# Editing a minibinder against a group 1 truncated hemoglobin

The target is a group 1 truncated hemoglobin from Rhodospirillales, one of a family of compact heme proteins. The site spans several helices and their connecting loops, with aromatic and aliphatic side chains lying among polar and charged ones.

Target sequence: MAQTLFHRVGGFAAVSGIVMDFYDRILDSEKAGDFFDGVDVDKMIDHQTRFISSMMGGPSAHTDEQLRRSHANLKIDGGSFDEMIDILCATLKDHNLDSEDIAIVRREYESRRSLIVVDLG

Starting binder: MTLEESKEALEEIKEEAEEALEEKAEAEDEEDYEEVFEKKLSLFYLAMALFFQIINNQSKDDRKELKDIFVETMNLILSQ

Predicted complex (target, then binder):
Amino acid sequence: MAQTLFHRVGGFAAVSGIVMDFYDRILDSEKAGDFFDGVDVDKMIDHQTRFISSMMGGPSAHTDEQLRRSHANLKIDGGSFDEMIDILCATLKDHNLDSEDIAIVRREYESRRSLIVVDLG
Amino acid sequence: MTLEESKEALEEIKEEAEEALEEKAEAEDEEDYEEVFEKKLSLFYLAMALFFQIINNQSKDDRKELKDIFVETMNLILSQ
Repeated sequence: MAQTLFHRVGGFAAVSGIVMDFYDRILDSEKAGDFFDGVDVDKMIDHQTRFISSMMGGPSAHTDEQLRRSHANLKIDGGSFDEMIDILCATLKDHNLDSEDIAIVRREYESRRSLIVVDLG
Repeated sequence: MTLEESKEALEEIKEEAEEALEEKAEAEDEEDYEEVFEKKLSLFYLAMALFFQIINNQSKDDRKELKDIFVETMNLILSQ
């Protein structure tokens, strides 16, 4: 029987481990410094875990419409958006996802690019 | 993004997070709770995207000016 990527990686527990590693890479960077000091890390991991799980075919979270309704005027450049995705994909690779499975997650992130990235040329 | 534009973007996300808390207080069924959860996830995604923009485009001194509002905003998004 075909299984979702979510089931194949091991469900919420496995995704949570991936997310912890993802944030470790971000938080240990010199660029981030102590920027996240004071953020509730356990809840942050929970939110990201749920977001990634839905992209893998787990319990659904329909964020596209909410992103369209947002009044935040984000002018995110493509390089910053790419950095976010690239760190996530590198983490997935180190957790033994193959290129096809990583592409599933990358495609889901990419589908939201037009909602937040301004084409500055 | 200028420092001022980054502050404005964080303030908008913060306001939407405050609205989500009010919507949660008014929620009556699973559909309402799911909608609030989806809104908080989208705000979380926006805040993380803005984080990458901030660290790539703002000086270390300017980033320190943004830290407190970012942390406050994130914790509002993450609140129950």

The binder has 80 residues and meets the target mainly through the second and third of its three helices. Every structure and outcome here is computed, and none is measured. Each variant is built on, and compared with, the best design so far, called the template. Edits always refer to binder residues.

## K67→R + L78→F

This variant scores below the template. In helix 3, arginine keeps the salt bridge to target D34 but loses the hydrogen bond to its backbone. Phenylalanine meets the same target residues as leucine (K43, M44 and H47), so its bulk reaches nothing new. Either edit could be responsible.

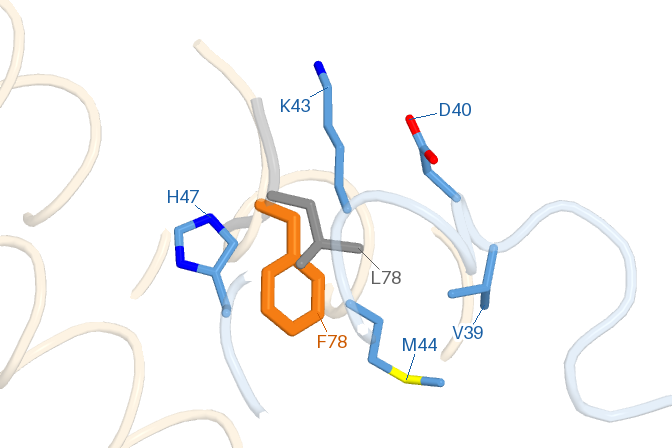
L78→F beside target K43, M44 and H47, with the old side chain gray, the new one orange and target residues blue. In every panel, a dashed line is a polar contact in that particular model; the text counts only contacts that most of the models share.

## E16→Y + M48→F

Predicted binding is about unchanged. Phenylalanine keeps methionine's contacts with target Y23 and F36 and adds F22, I26 and M84. Tyrosine stays on target S70 but gives up hydrogen bonds to the backbone of H71 and A72. The effects may cancel, or both may be small.

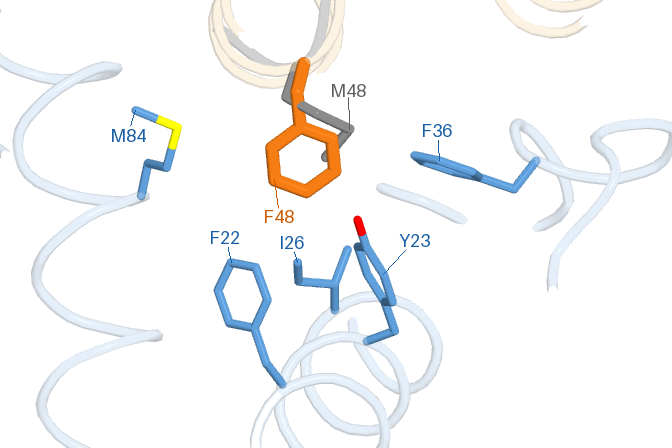
M48→F among target F22, Y23, I26, F36 and M84.

## E38→Q + L50→F + N57→K + K67→F

Together these edits score far below the template. Glutamine holds target H62 only by its backbone, and binder F50 merely grazes target I76, where leucine was packed. Lysine gains a salt bridge to target D77, while binder F67 loses both polar links to target D34. The losses plausibly add up.

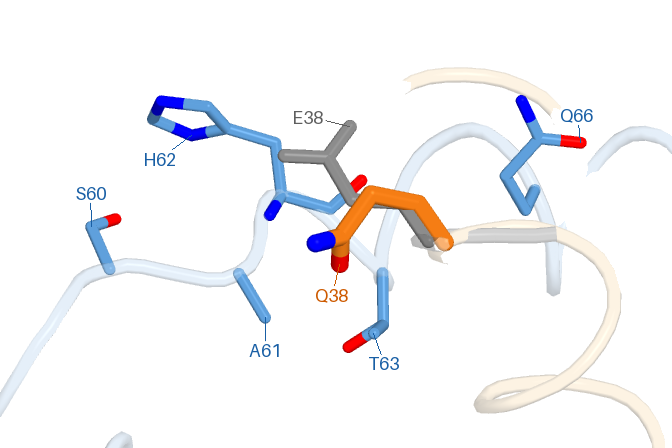
E38→Q near target A61, H62 and Q66.

## L46→S + Q53→S

The two serines leave the score about level. Binder S46 loses most of leucine's packing against target L67, L74 and I116, and binder S53 retains only a backbone hydrogen bond to target S80. New contacts elsewhere, including binder F44 on target Y23, may compensate.

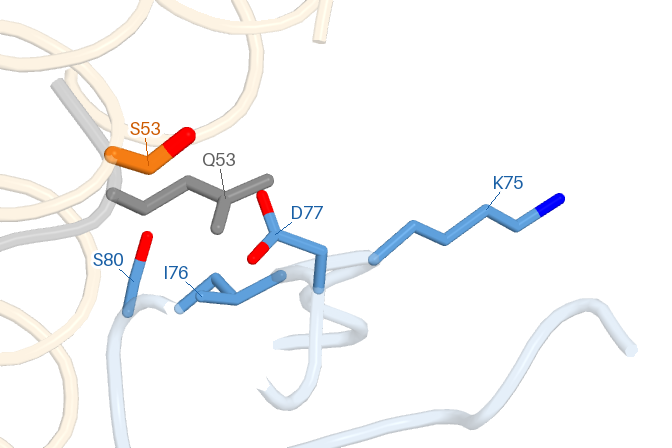
Q53→S beside target K75, I76, D77 and S80.

## E16→F + F37→N + F51→M + Q53→N

This variant scores alongside the template. Methionine stays on target F35 and F36 while losing I26 and A32, and asparagine 53 still reaches target I76 and D77. Position 16 loses its hydrogen bonds and position 37 leaves target R50, which suggests that neither interaction is essential.

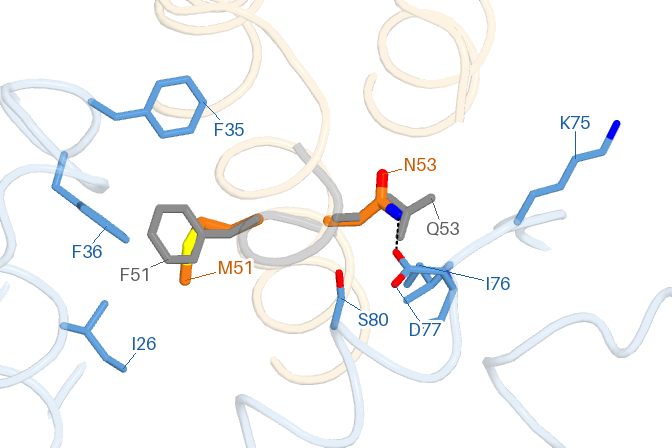
Q53→N and F51→M with target I26, F35, F36, I76 and D77.

## E12→D + F52→K + Q53→R + L78→Q

Predicted binding is weaker, and the binder shifts on the target. The new lysine and arginine form salt bridges with target E83 and D77, but position 52 no longer rests on target S80, M84 and I87. Charge pairs may repay lost nonpolar packing poorly, although glutamine 78 also loses target H47.

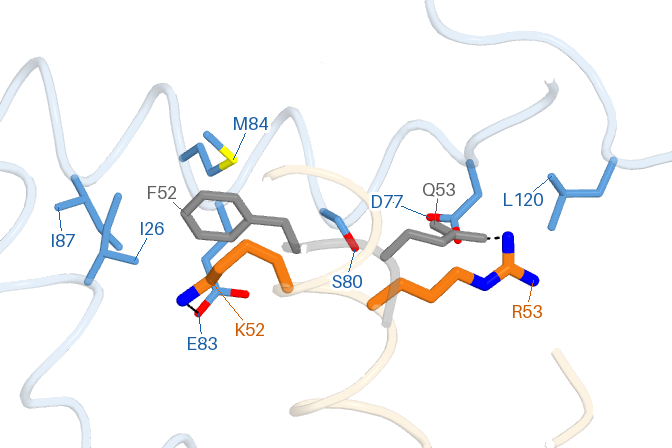
F52→K and Q53→R near target D77, S80, E83, M84 and I87.

## F37→W + E38→S

These edits make no clear difference to the score. Tryptophan keeps target R50 and extends to H47, while serine drops the contacts with target H62 and hydrogen-bonds to the backbone of A61. This end of helix 2 appears tolerant.

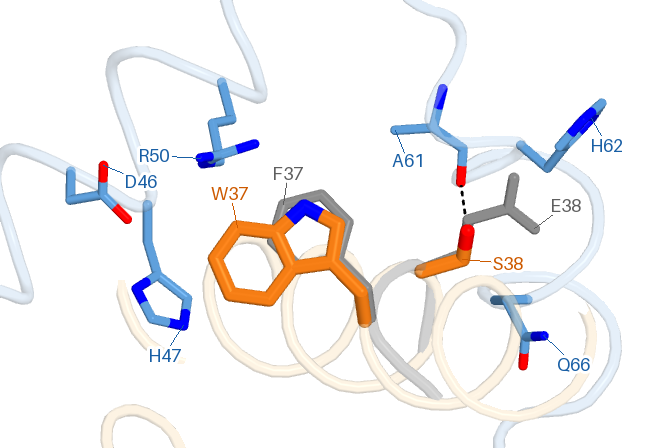
E38→S and F37→W beside target H47, R50, A61 and H62.

## E12→S + M48→F

Predicted binding holds steady. Serine hydrogen-bonds to the target backbone at H71 and A72, and phenylalanine again adds target F22, I26 and M84. With two different partner edits, the wider packing at position 48 brings no net benefit: more contacts need not mean a higher score.

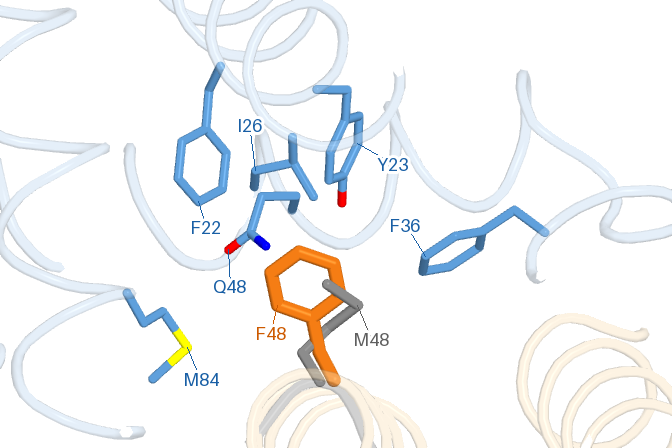
M48→F with target F22, Y23, I26, F36, Q48 and M84.

## K40→R + L46→I + L66→Y + L78→M

The combination scores below the template. Isoleucine loses target I116, and binder Q53 loses its hydrogen bond to target S80. Positions 40 and 66 stay marginal, while methionine adds target D40. All three variants replacing binder L78 fall short, hinting that leucine suits this spot, though none isolates it.

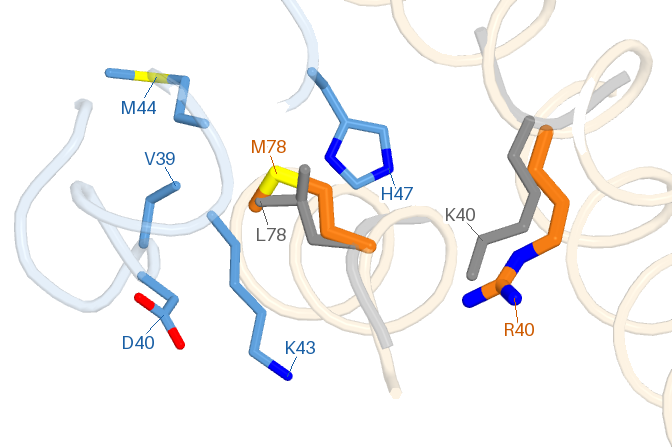
L78→M and K40→R with target D40, K43, M44 and H47.

## A9→P + Y45→N + A49→Q + F70→Y

Predicted binding is far weaker, and the binder cannot be placed reliably, so any explanation rests on the old contacts. Asparagine probably cannot fill the pocket around binder Y45, lined by target F51, L67, M84 and Y109. Glutamine may crowd target I76 and M84, and proline may disrupt helix 1.

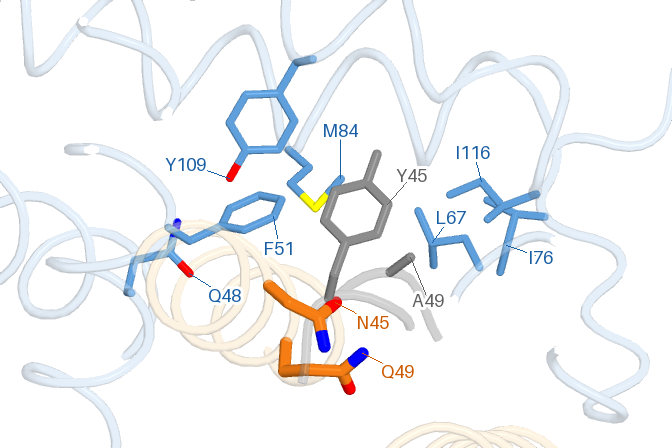
Y45→N and A49→Q laid onto the template's pose, near target F51, L67, I76, M84 and Y109.

## E38→V + F52→Q

This pair roughly matches the template's score. Valine trades hydrogen bonds for packing against target H62, Q66 and L67. Glutamine keeps target S80 and M84 but loses I26, E83 and I87. Position 52 can therefore do without its ring, at least alongside this valine.

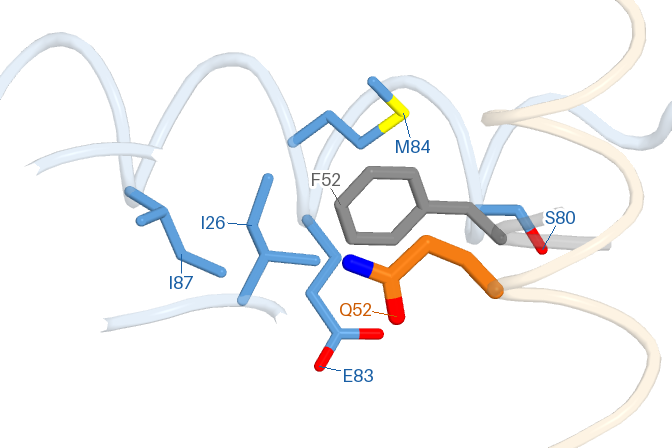
F52→Q among target I26, S80, E83, M84 and I87.

## E16→V + K40→N + F51→K + N56→L

The variant scores far below the template, with no dependable bound structure. Lysine would bring a charge into the nonpolar patch of target I26, A32, F35 and F36, where methionine was tolerated. Leucine cannot make asparagine's hydrogen bonds to target K31, S80 and E83. Both mismatches are plausible causes.

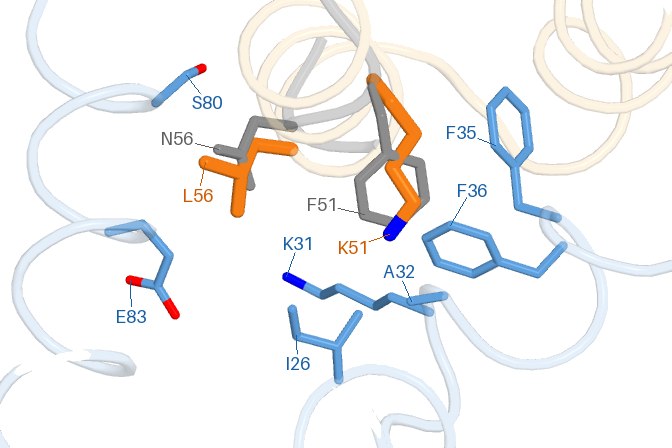
F51→K and N56→L with target I26, K31, F35, F36, S80 and E83.

## E12→V + F37→Y + Y45→R + K67→E

Predicted binding stays about the same. Arginine keeps only target F51 from tyrosine's packing and approaches the like-charged target R112. Glutamate likewise sits near target D34, though it still hydrogen-bonds to that backbone. The contacts do not explain why these apparent penalties are tolerated.

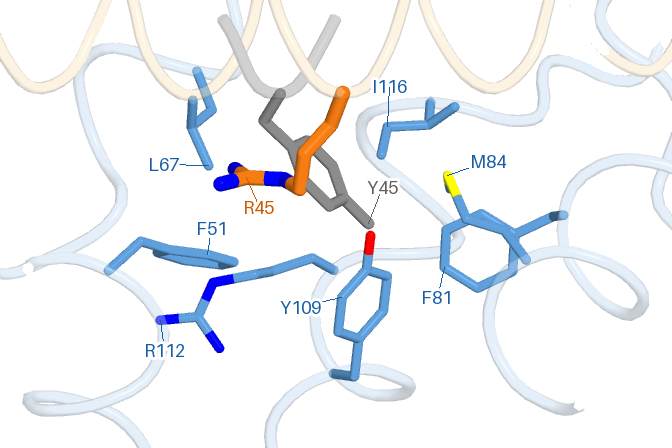
Y45→R among target F51, L67, M84, Y109 and R112.

## Q53→S + K67→Y

This variant scores above the template and replaces it. Tyrosine gives up the salt bridge to target D34 but keeps the backbone hydrogen bond and lies across G33, D34 and F35. Serine packs against target I76 and hydrogen-bonds to D77. Phenylalanine at 67 lacked the backbone bond, so a ring with a hydroxyl may suit this edge, but neither edit is tested alone.

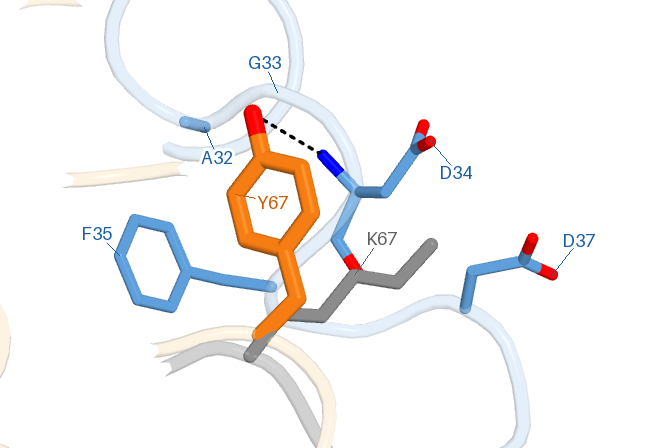
K67→Y beside target G33, D34 and F35.

## Y45→F + A47→L

Predicted binding is stronger, and both edits carry forward. Phenylalanine keeps all of tyrosine's packing partners and adds target F81, so shedding the hydroxyl may suit this largely nonpolar pocket. Leucine makes no lasting target contact, though it could help by packing within the binder.

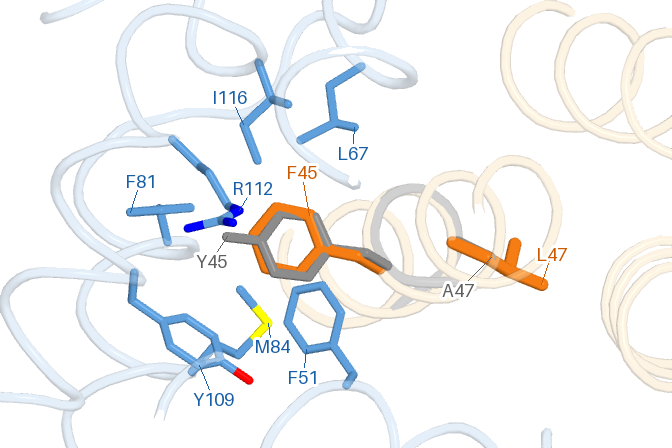
Y45→F and A47→L with target F51, F81, M84, Y109 and R112.

## E5→Y + F37→K

The score hardly moves, and the template stays. Tyrosine exchanges a salt bridge to target K75 for backbone hydrogen bonds to N73 and K75 and added packing on L74. Lysine leaves target R50, again suggesting that this contact is dispensable.

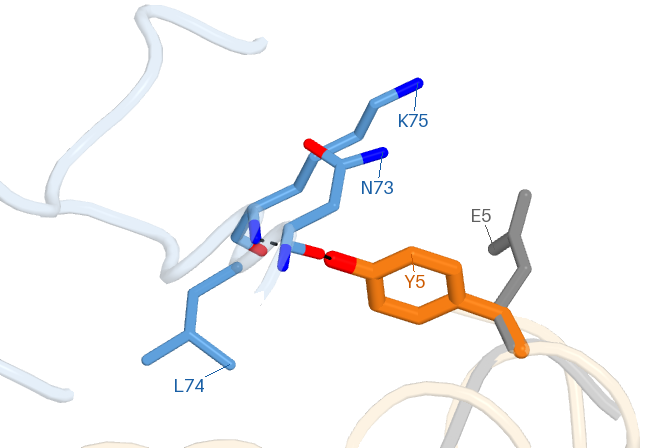
E5→Y beside target N73, L74 and K75.

## S42→Y + F45→V + L50→Q + V71→L

These edits score far below the template. Valine 45 touches only target F51, probably leaving much of the pocket empty. Yet arginine lost similar contacts without a net penalty, so the other edits may matter too. Tyrosine adds bulk at 42 without new partners, and leucine 71 moves from target G38 and V39 to F35 and F36.

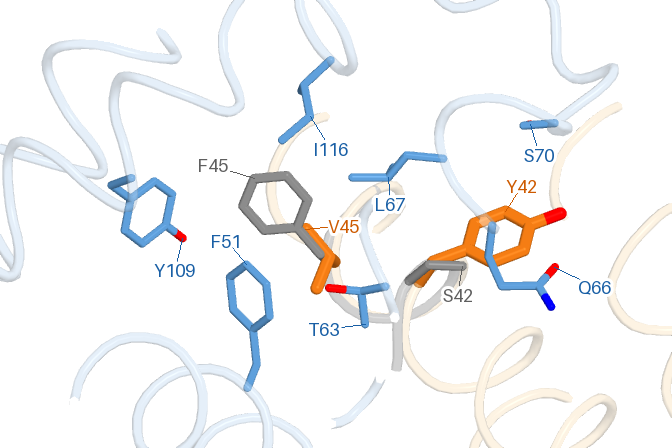
F45→V and S42→Y near target F51, T63, Q66, L67 and Y109.

## I13→L + L41→D + L46→S + Q80→I

Predicted binding is stronger, and this variant becomes the template. Aspartate hydrogen-bonds to target H47 and serine to target H71, where the leucines offered only packing. Binder L13 also reaches target H71, while position 80 leaves target K43. Histidine can donate or accept hydrogen bonds, so short polar partners plausibly suit it. The earlier L46→S variant had neither the H71 bond nor a gain, suggesting that context matters.

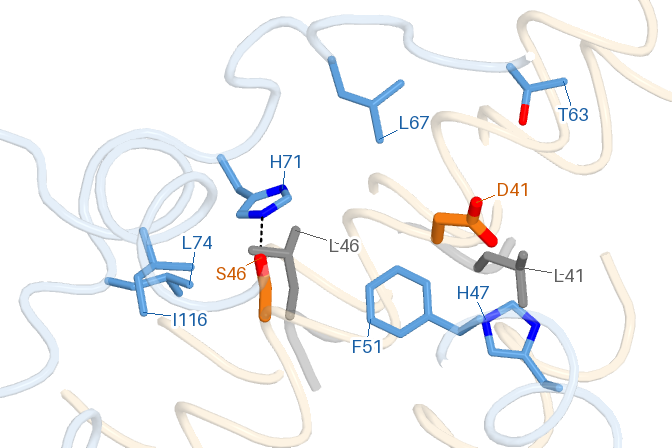
L46→S and L41→D with target H47, F51, L67 and H71.

## E38→D + K39→R

This variant scores level with the template and is not kept. The shorter aspartate loses target L67, and arginine approaches the like-charged target R68. A new salt bridge from binder E35 to that same residue may offset these changes.

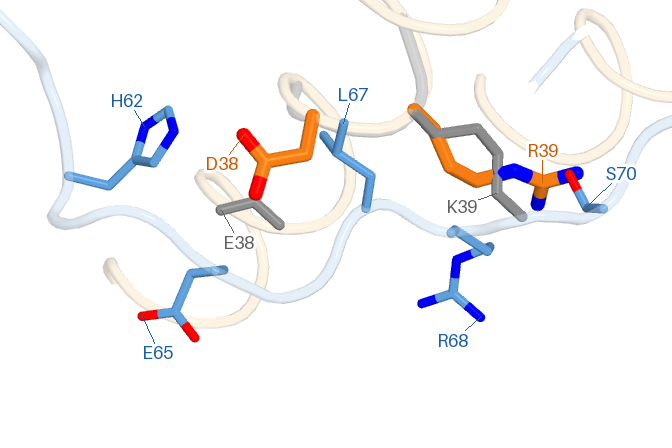
E38→D and K39→R near target H62, E65, L67 and R68.

## The resulting design

The best design carries I13→L + L41→D + Y45→F + L46→S + A47→L + Q53→S + K67→Y + Q80→I. It scores far above the starting binder, and its interface is predicted with confidence.

Final sequence: MTLEESKEALEELKEEAEEALEEKAEAEDEEDYEEVFEKKDSLFFSLMALFFSIINNQSKDDRKELYDIFVETMNLILSI

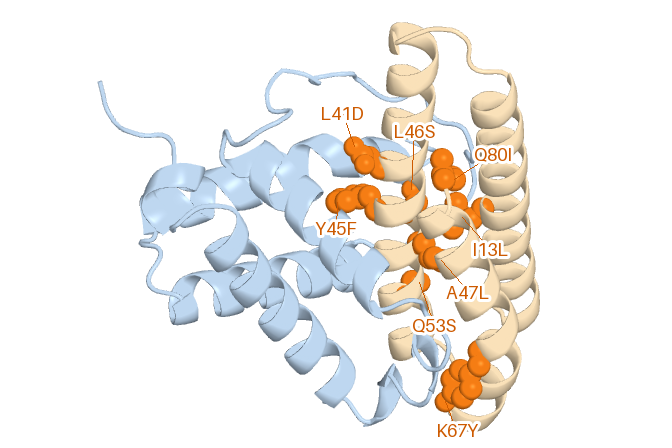
The whole final complex, with the target pale blue, the binder pale orange and side chains that differ from the start as orange spheres.

## What this target wants from a binder

The predictions favor a nonpolar core on helix 2. Binder F45 sits among target F51, F81, M84 and Y109, while binder F51 covers target I26, F35 and F36. Binder F44, M48, A49 and F52 complete this face, and helix 3 extends it with F70, V71, M74 and L78.

Around that core, the favored side chains form hydrogen bonds: binder D41 and S46 with target H47 and H71, binder S53 and N57 with target D77, and binder N56 with target S80 and E83. Tyrosine at 67 combines packing with a bond to the backbone of target D34. Binder positions 12, 16, 37 and 38 accept varied residues without a clear gain.

The predictions argue against small residues at binder position 45, lysine at 51 or 52, added bulk at 42 or 49, and replacing N56 or L78. Extra salt bridges bring no dependable benefit. Because every variant combines edits, each of these preferences remains an inference about the individual position.